Engineer: The target is the DNA mimic protein DMP19 C-terminal domain-containing protein from Planococcaceae.

Target sequence: MWKSIEIHKNQLATHQDRWNACIEAVTENSVPPDQGTPKTAWFAYSYFFEMESGGHEAYFYHLDQVIKEYGDERFLQDTEKALQTIGADQHAAIVRQYGKKIWDLYLQVEEQSKQEDYFYEKLAAADKSYYSCEPSLQEYLETFCEENYQNLMTVLDG

Starting nanobody, numbered sequentially: QVQLQESGGGSVQAGGSLRLSCVASGSIFFVYSMDWYRQAPGKQRELVAGINILGITDYGDFVKGRFTISRDNAKNTVYLQMDSLKPEDTAVYYCAAKVKTRGGPLEDYWGHGTQVTVSS

Computed backbone of the complex, before any changes:
């Protein structure tokens, strides 16, 4: 279940304040929410954080246990859907085109199977596509946060 | 800019506990990860524990369950609870973080370090 943070509206006065609150709201929840704006936020921000860290390799490496528990096809579909919902259609297309293939290769390399070269070839292609997107995912998430932060938290009057 | 400030170091007898804290401050868009490293005289700096923004942790092999890392994302603060301390844990402990400022990529920042001394 979504753990809604409580935050006073005087702590939401600036864009930076609201951005910080959205990050806090998402990161207070280690389990993907099952519906609504919280689900959209959790999947889109988690993808963004890991892409800023180390691209699709970081995304799969750091989330691998979550993906295994959630179900890989469902996880990737819900990531794609979240990106579409915030308007990031190019980013959603990258997940659709590359996500399952890279995940399958990640599992093969994790087991020390062959295909390491092919894995890094696919990572490079997906990462290049991601970093070439305009607008950037950051821009989509900033807009999403401005339009939706009240749906991610409990805003108190004072 | 971005500064990291450690606190909580000091002297303790073997078997004792200490809790380290590190606060990131300055022009921060978000803090991706916060880590603790340590360095004893004449030795290489080594990872003690790390935690990323999603709460995913990593520990150095020598920790063996004695230390616990946690973070408070609202305060950009990381904690290291150190239990069952041994003399070989004596070192300077450094906070490190990967931080994004609004206009740039993730960059590494380091604190000045805090001394931990464990006596027999």
């Amino acid at each position: 279940m979504w753990k809604s943070i409580e935050i006073h509206k005087n702590q939401l006065a600036t864009h930076q304040d609201r951005w910080n609150a959205c990050i806090e709201a998402v990161t207070e929840n280690s389990v993907p929410p099952d519906q609504g704006t919280p689900k959209t936020a959790w999947f889109a921000y988690s993808y963004f954080f890991e892409m800023e860290s180390g691209g699709h390799e970081a995304y799969f490496y750091h989330l691998d246990q979550v993906i295994k528990e959630y179900g890989d096809e469902r996880f990737l579909q819900d990531t794609e859907k979240a990106l579409q919902t915030i308007g990031a259609d190019q980013h959603a297309a990258i997940v659709r085109q590359y996500g399952k293939k890279i995940w399958d290769l990640y599992l093969q390399v994790e087991e020390q199977s062959k295909q390491e070269d092919y894995f890094y070839e696919k990572l490079a292609a997906a990462d290049k596509s991601y970093y070439s997107c305009e607008p950037s995912l950051q821009e989509y998430l900033e807009t999403f946060c401005e339009e939706n932060y009240q749906n991610l938290m409990t805003v108190l009057d004072g | 800019q971005v500064q990291l400030q450690e606190s909580g170091g000091g002297s303790v007898q073997a078997g004792g506990s200490l809790r380290l804290s590190c606060v990131a401050s300055g022009s921060i868009f978000f803090v991706y990860s916060m880590d603790w490293y340590r360095q004893a005289p004449g030795k290489q700096r080594e990872l003690v524990a790390g935690i990323n923004i999603l709460g995913i942790t990593d520990y150095g092999d020598f920790v063996k369950g004695r230390f616990t890392i946690s973070r408070d994302n609202a305060k950009n603060t990381v904690y290291l609870q150190m239990d069952s301390l041994k003399p070989e844990d004596t070192a300077v402990y450094y906070c490190a973080a990967k931080v994004k400022t609004r206009g740039g990529p993730l960059e590494d920042y380091w604190g000045h370090g805090t001394q931990v001394t464990v006596s027999s």

Analyst: All structures and outcomes here are computed predictions, plausible but not confirmed by measurement.

Engineer: The first step mutates the binder with Tyr32→Met, Lys100→Trp and Arg102→Tyr. Tyr32 lies against target Phe49, Glu50 and Ser53 and hydrogen-bonds to Glu50 and His62. Lys100 and Arg102 form salt bridges with target Glu52 and Glu142, respectively. True or false: the variant and the starting design bind about equally?

Analyst: False; predicted binding is far worse, with no reliable pose. Losing the hydrogen bonds and two positive charges probably suits this acidic surface poorly.

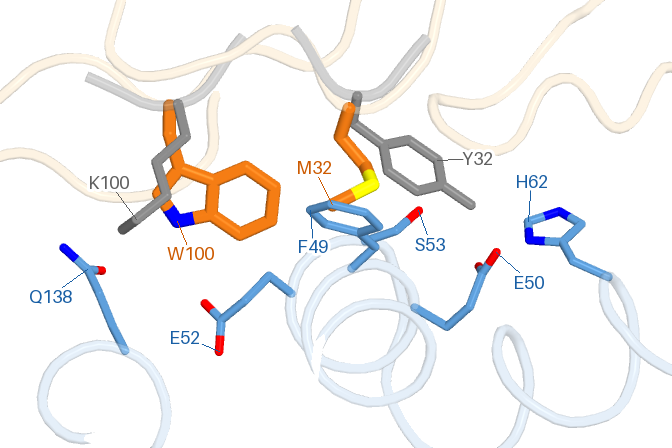
Tyr32→Met and Lys100→Trp near target Phe49, Glu50 and Glu52, with old side chains gray, new ones orange and target residues blue. Each close-up shows one of several predicted models, with close polar atoms joined by dashes; the description keeps to bonds found in a majority of the models.

Engineer: How do Asn52→Asp, Leu54→Gly and Arg102→Ser alter the interaction? Asn52 hydrogen-bonds to target Glu50, Leu54 touches target Ser46, Phe49, Glu50 and Leu63, and Arg102 pairs with Glu142.

Analyst: The predicted interaction is greatly diminished, and the binder's placement is uncertain. Aspartate may repel Glu50, while glycine and serine give up packing and charge.

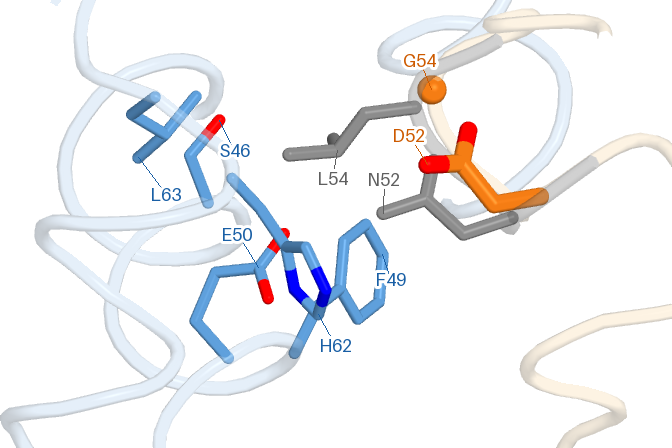
Leu54→Gly and Asn52→Asp near target Ser46, Phe49 and Glu50.

Engineer: Asn52→Tyr, Leu54→Ser and Arg102→Tyr replace those same residues. Where does this variant land relative to the working design?

Analyst: Far below it in the predictions. The pose shifts: Tyr52 meets target His62, Ser54 has no lasting contact, and Tyr102 only grazes target Gln138 and Glu142. Binder Tyr32 also stops packing against Phe49 and Glu50, so the disruption seems to spread.

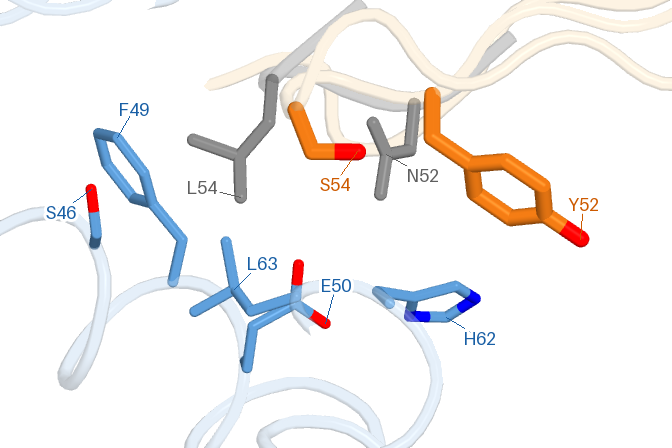
Leu54→Ser and Asn52→Tyr near target Phe49, Glu50 and His62.

Engineer: What do Leu54→Phe, Arg102→Gln and Leu106→Pro do to the strength of the complex? The first two face target Phe49 and Glu142, and Leu106, in CDR3, rests against target Glu52 and Ser53.

Analyst: They are predicted to weaken it greatly. No dependable pose emerges, so the contacts cannot show which mutation is responsible.

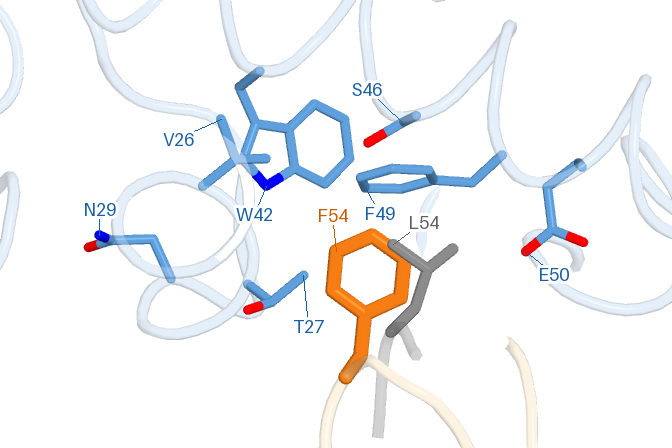
Leu54→Phe near target Trp42, Ser46 and Phe49.

Engineer: Tyr32→Phe, Leu54→Val and Leu106→Tyr change residues contacting the target's helical stretch from Ser46 to Ser53. Is it true that binding stays about equal?

Analyst: No, it is computed to be far worse, without a trustworthy pose. Phenylalanine lacks tyrosine's hydrogen-bonding hydroxyl, which may contribute.

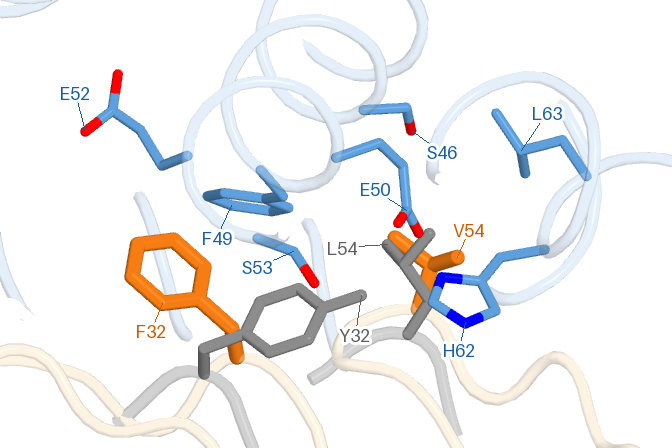
Tyr32→Phe and Leu54→Val near target Phe49, Glu50 and His62.

Engineer: How does Leu106→Tyr alone, at the contact with target Glu52 and Ser53, alter the interaction?

Analyst: The modelled interaction is sharply diminished, and the pose is unresolved. The aromatic ring may be too bulky for this spot.

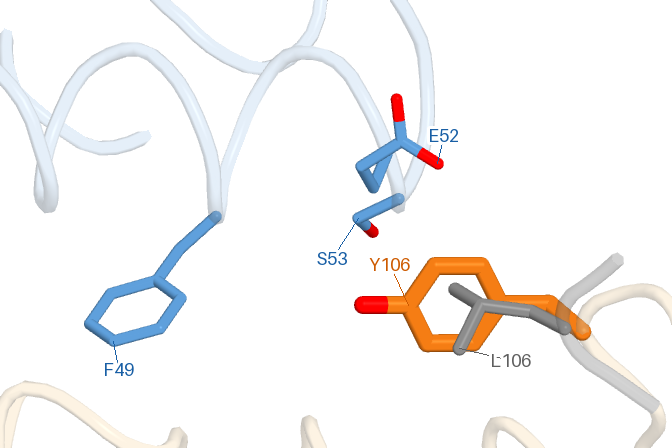
Leu106→Tyr near target Phe49, Glu52 and Ser53.

Engineer: Take Phe29→Tyr, Phe30→Val and Ile53→Leu. In CDR1, Phe29 touches target Trp19, Gln138 and Glu142, with a backbone hydrogen bond to Trp19, and Phe30 touches target Phe48, Phe49 and Glu52. In CDR2, Ile53 meets target Thr27 and Phe49. Where does the variant land?

Analyst: Far below the working design, with no convincing predicted pose. Valine may be too small to reach the target's phenylalanines, though its effect is not isolated.

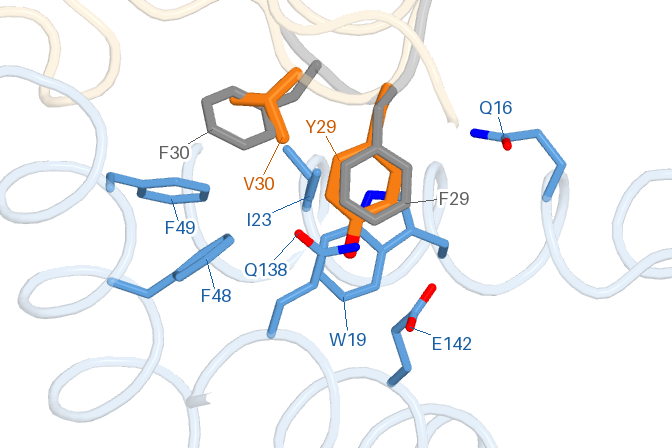
Phe29→Tyr and Phe30→Val, laid onto the working design's pose, near target Trp19, Phe48 and Phe49.

Engineer: What does Arg102→Lys, at the salt bridge with target Glu142, do to the complex?

Analyst: Nothing notable to its predicted strength, and the working design keeps arginine. Lysine preserves the bridge, suggesting that positive charge matters more than exact shape.

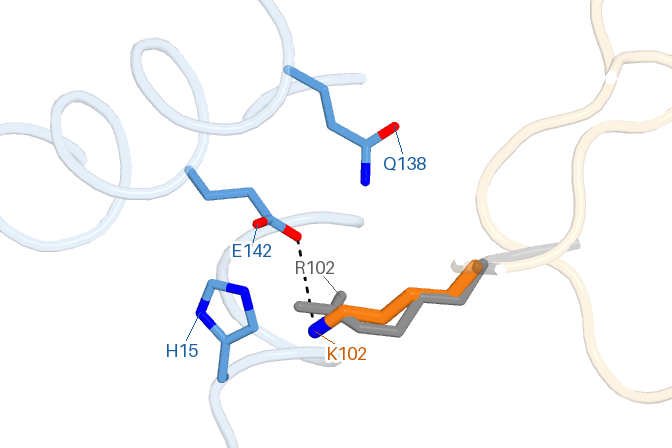
Arg102→Lys near target His15, Gln138 and Glu142.

Engineer: Leu106→Val shortens the side chain against target Glu52 and Ser53. True or false: binding is about equal?

Analyst: False; it is predicted to be far worse. Val106 retains only Glu52. Binder Phe29 loses its Trp19 hydrogen bond and Glu142 contact, and binder Phe30 loses Glu52. Leucine's reach may help seat CDR1.

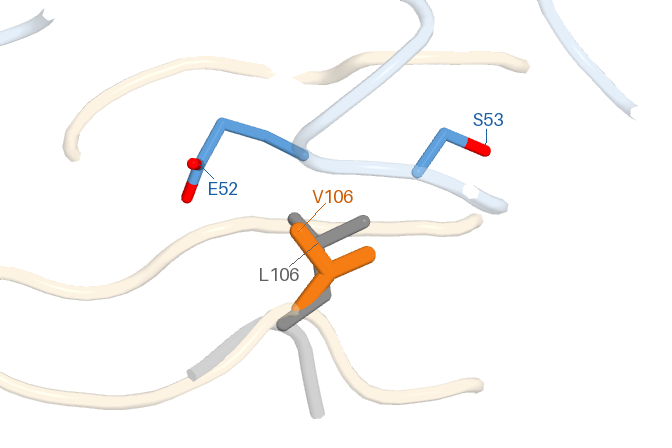
Leu106→Val near target Glu52 and Ser53.

Engineer: How do Phe29→Trp, Ile53→Phe and Arg102→Gln alter the interaction? The old residues' target partners include Trp19, Phe49 and Glu142, respectively.

Analyst: It is expected to be much diminished, and the binder has no clear placement. Crowding by the larger rings and the lost charge are both possible causes.

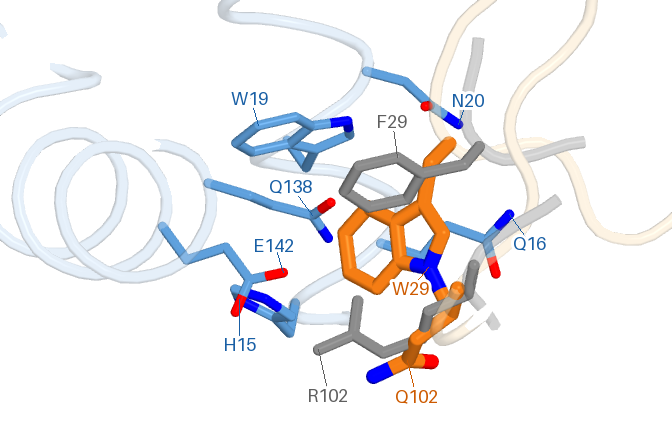
Phe29→Trp and Arg102→Gln near target Trp19, Gln138 and Glu142.

Engineer: Asn52→Leu replaces a residue that hydrogen-bonds to target Glu50. Where does this variant land?

Analyst: Above the working design in predicted binding, so it takes over. Leu52 rests against target His62, although binder Leu54 loses Glu50 and Leu63, and binder Ile56 loses its packing against His62. Nonpolar contact with the histidine ring may be worth more than the hydrogen bond.

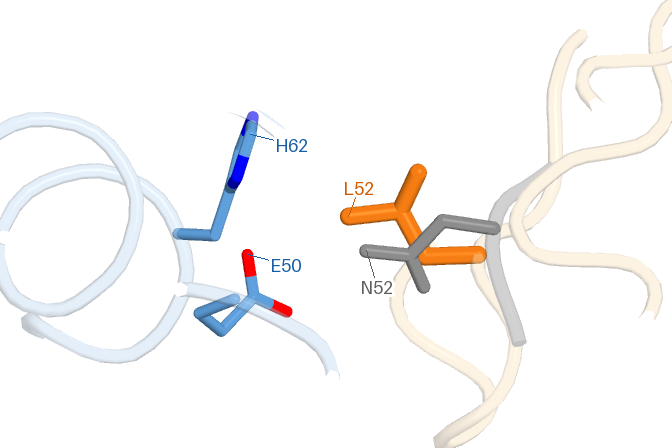
Asn52→Leu near target Glu50 and His62.

Engineer: From that design, what do Tyr32→Phe, Leu52→Asn and Leu106→Ile do to the complex? Tyr32 hydrogen-bonds to target Glu50 and His62, Leu52 touches His62, and Leu106 now touches target Ser53.

Analyst: They weaken it severely in the predictions, leaving the pose in doubt. Besides reversing the previous step, they remove a hydroxyl and alter the branching at position 106, either of which could add to the loss.

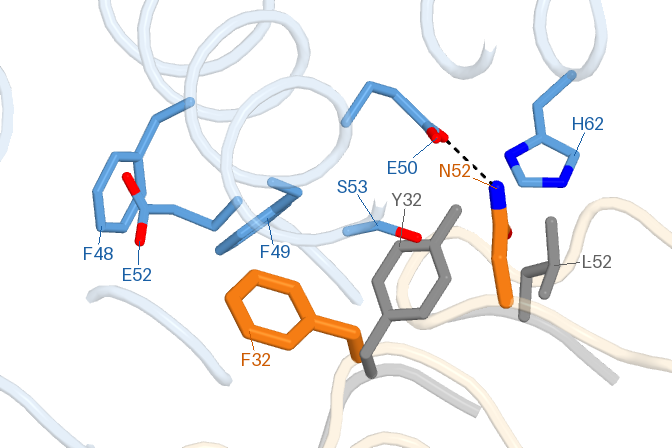
Tyr32→Phe and Leu52→Asn near target Phe49, Glu50 and His62.

Engineer: Consider Phe29→Val, Tyr32→Phe and Lys100→Gln. Phe29 sits among target Trp19, Phe48, Gln138 and Glu142, Tyr32 has those same hydrogen bonds, and Lys100 pairs with target Glu52. True or false: binding is about equal?

Analyst: False; computed binding is far worse, with no credible pose. Aromatic packing, hydrogen bonding and charge pairing may all suffer.

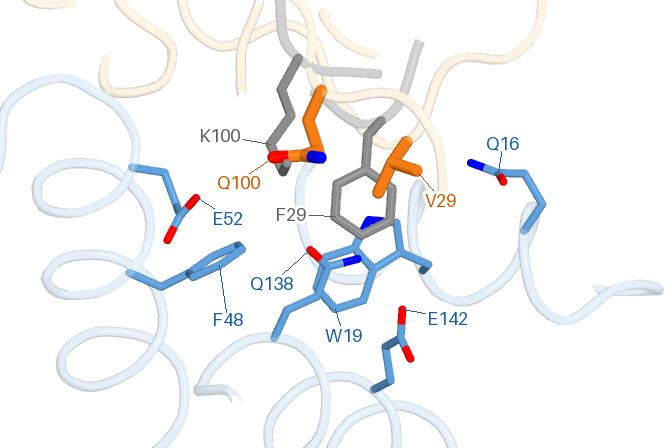
Phe29→Val and Lys100→Gln near target Trp19, Phe48 and Glu52.

Engineer: Leu54 currently touches target Thr27, Trp42, Ser46 and Phe49. How does Leu54→Trp alter the interaction?

Analyst: The predicted interaction is greatly diminished. Yet tryptophan keeps those partners, adds target Val26 and hydrogen-bonds to Glu50, while binder Ile28 gains a backbone hydrogen bond to target Gln16. The contacts don't explain the loss, though the large ring may impose strain.

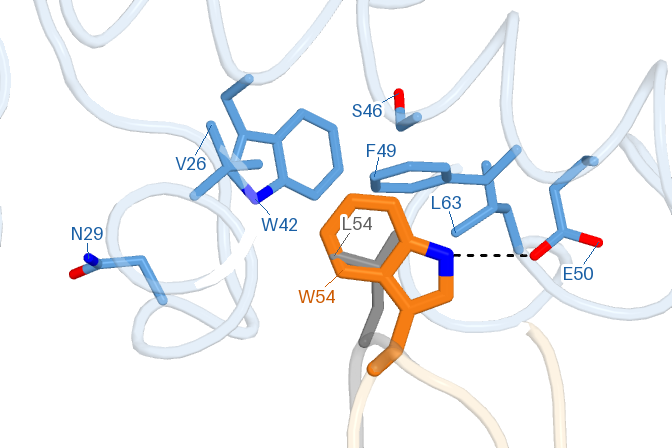
Leu54→Trp near target Val26, Trp42, Phe49 and Glu50.

Engineer: Where does a variant with Val31→Ile, Ile56→Leu and Gly103→Asp land? Val31 and Gly103 have no persistent target contact, and Ile56 only brushes target His62 and Leu63.

Analyst: Above the working design in the predictions, and all three mutations carry forward. Ile31 and Asp103 make no lasting contact either, and Leu56 just grazes His62. In the binder's framework, Arg71 gains a hydrogen bond to the backbone of target Thr27, Asn73 gains one to target Glu28, and Ala74 leaves target Glu24. The benefit may be indirect, through loop shape, and no single mutation can be credited.

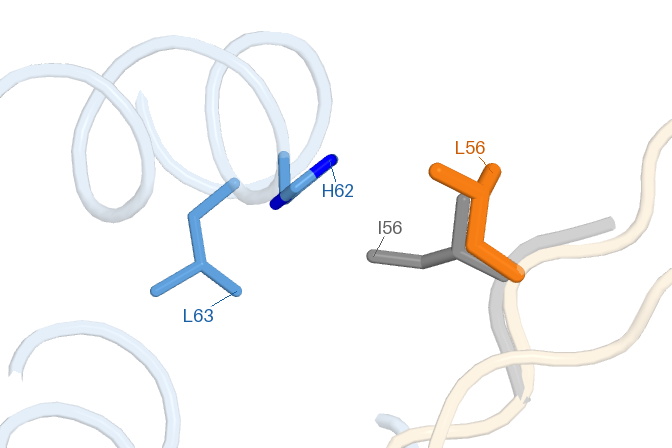
Ile56→Leu near target His62 and Leu63.

Engineer: What do Tyr32→Thr, Ile53→Phe and Leu54→Thr do to this new complex? All three old residues touch target Phe49.

Analyst: They are predicted to weaken it greatly, and no firm pose results. Two small polar residues and a bulky ring probably fit poorly around Phe49.

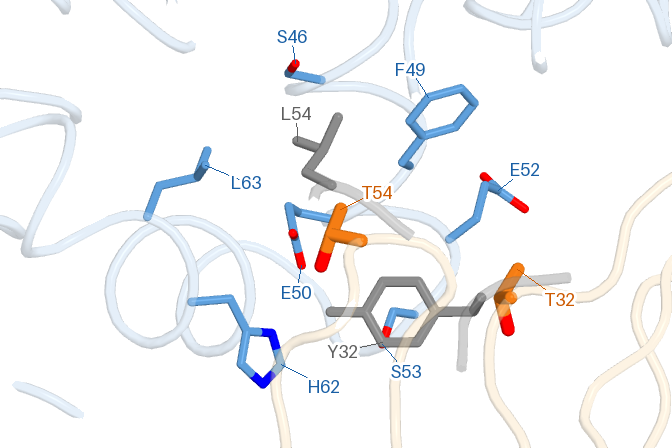
Tyr32→Thr and Leu54→Thr near target Ser46, Phe49 and Glu50.

Engineer: Next are Ile53→Phe, Leu56→Arg and Arg102→Gln. Ile53 touches target Thr27 and Phe49, and Leu56 skims His62. Arg102 pairs with target Glu142 and makes a backbone hydrogen bond to Gln138. True or false: binding is about equal?

Analyst: False; modelled binding is far worse. Phe53 adds target Ser46 and Glu50, while Arg56 pairs with target Asp64 and hydrogen-bonds to the backbone of Tyr61 and His62. However, Gln102 makes only glancing contacts, binder Phe29 loses Glu142, and binder Leu54 trades Ser46 and Phe49 for Trp42. The lost bridge and displaced packing may outweigh the gains.

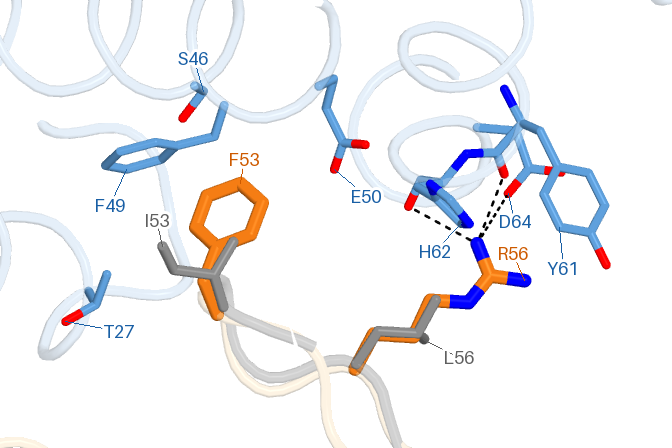
Ile53→Phe and Leu56→Arg near target Phe49, Tyr61, His62 and Asp64.

Engineer: How do Tyr32→Phe, Ile53→Leu and Leu54→Pro, again at the residues around target Phe49, alter the interaction?

Analyst: It is predicted to be much diminished, with an uncertain pose. Proline may distort CDR2, and the missing hydroxyl may matter too.

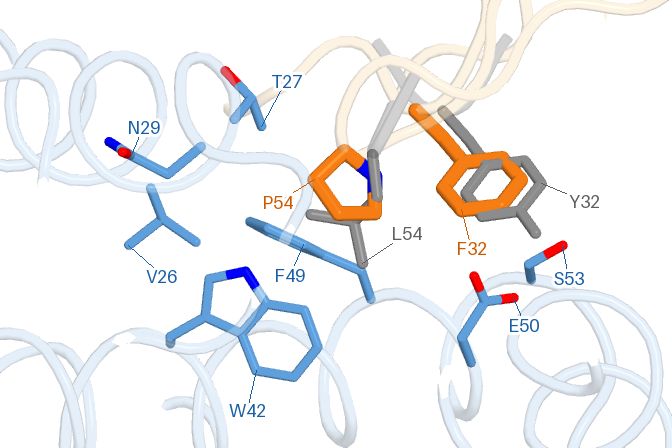
Leu54→Pro and Tyr32→Phe near target Trp42, Phe49 and Glu50.

Engineer: Which design is best overall?

Analyst: The one carrying Val31→Ile, Asn52→Leu, Ile56→Leu and Gly103→Asp. It is predicted to bind far better than the start, with a confidently modelled interface.

Final sequence: QVQLQESGGGSVQAGGSLRLSCVASGSIFFIYSMDWYRQAPGKQRELVAGILILGLTDYGDFVKGRFTISRDNAKNTVYLQMDSLKPEDTAVYYCAAKVKTRDGPLEDYWGHGTQVTVSS

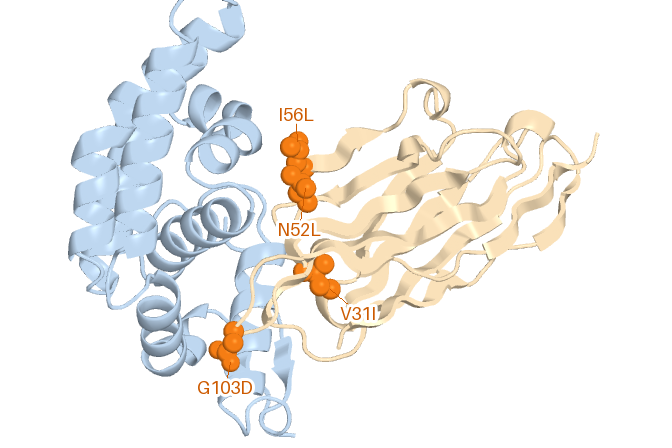
The final complex, with the target pale blue, the binder pale orange and side chains that differ from the start as orange spheres.

Engineer: What does this target want from a binder?

Analyst: The predictions favor an aromatic CDR1: Phe29 against target Trp19, Phe30 against target Phe48 and Phe49, and Tyr32 hydrogen-bonding to target Glu50 and His62. They also favor Ile53 beside target Phe49 and Lys100 opposite target Glu52. These five binder positions change only in combinations, so their individual importance is inferred.

Single mutations give clearer support for leucine at binder positions 52, 54 and 106, facing target His62, Phe49 and Ser53, respectively. At position 102, either arginine or lysine can pair with target Glu142. Framework hydrogen bonds to target Thr27 and Glu28 may add support.

The predictions disfavor tryptophan at 54, tyrosine or valine at 106, and combinations that remove CDR3's salt bridges or Tyr32's hydroxyl. A close fit and complementary charge appear to matter more than added contacts.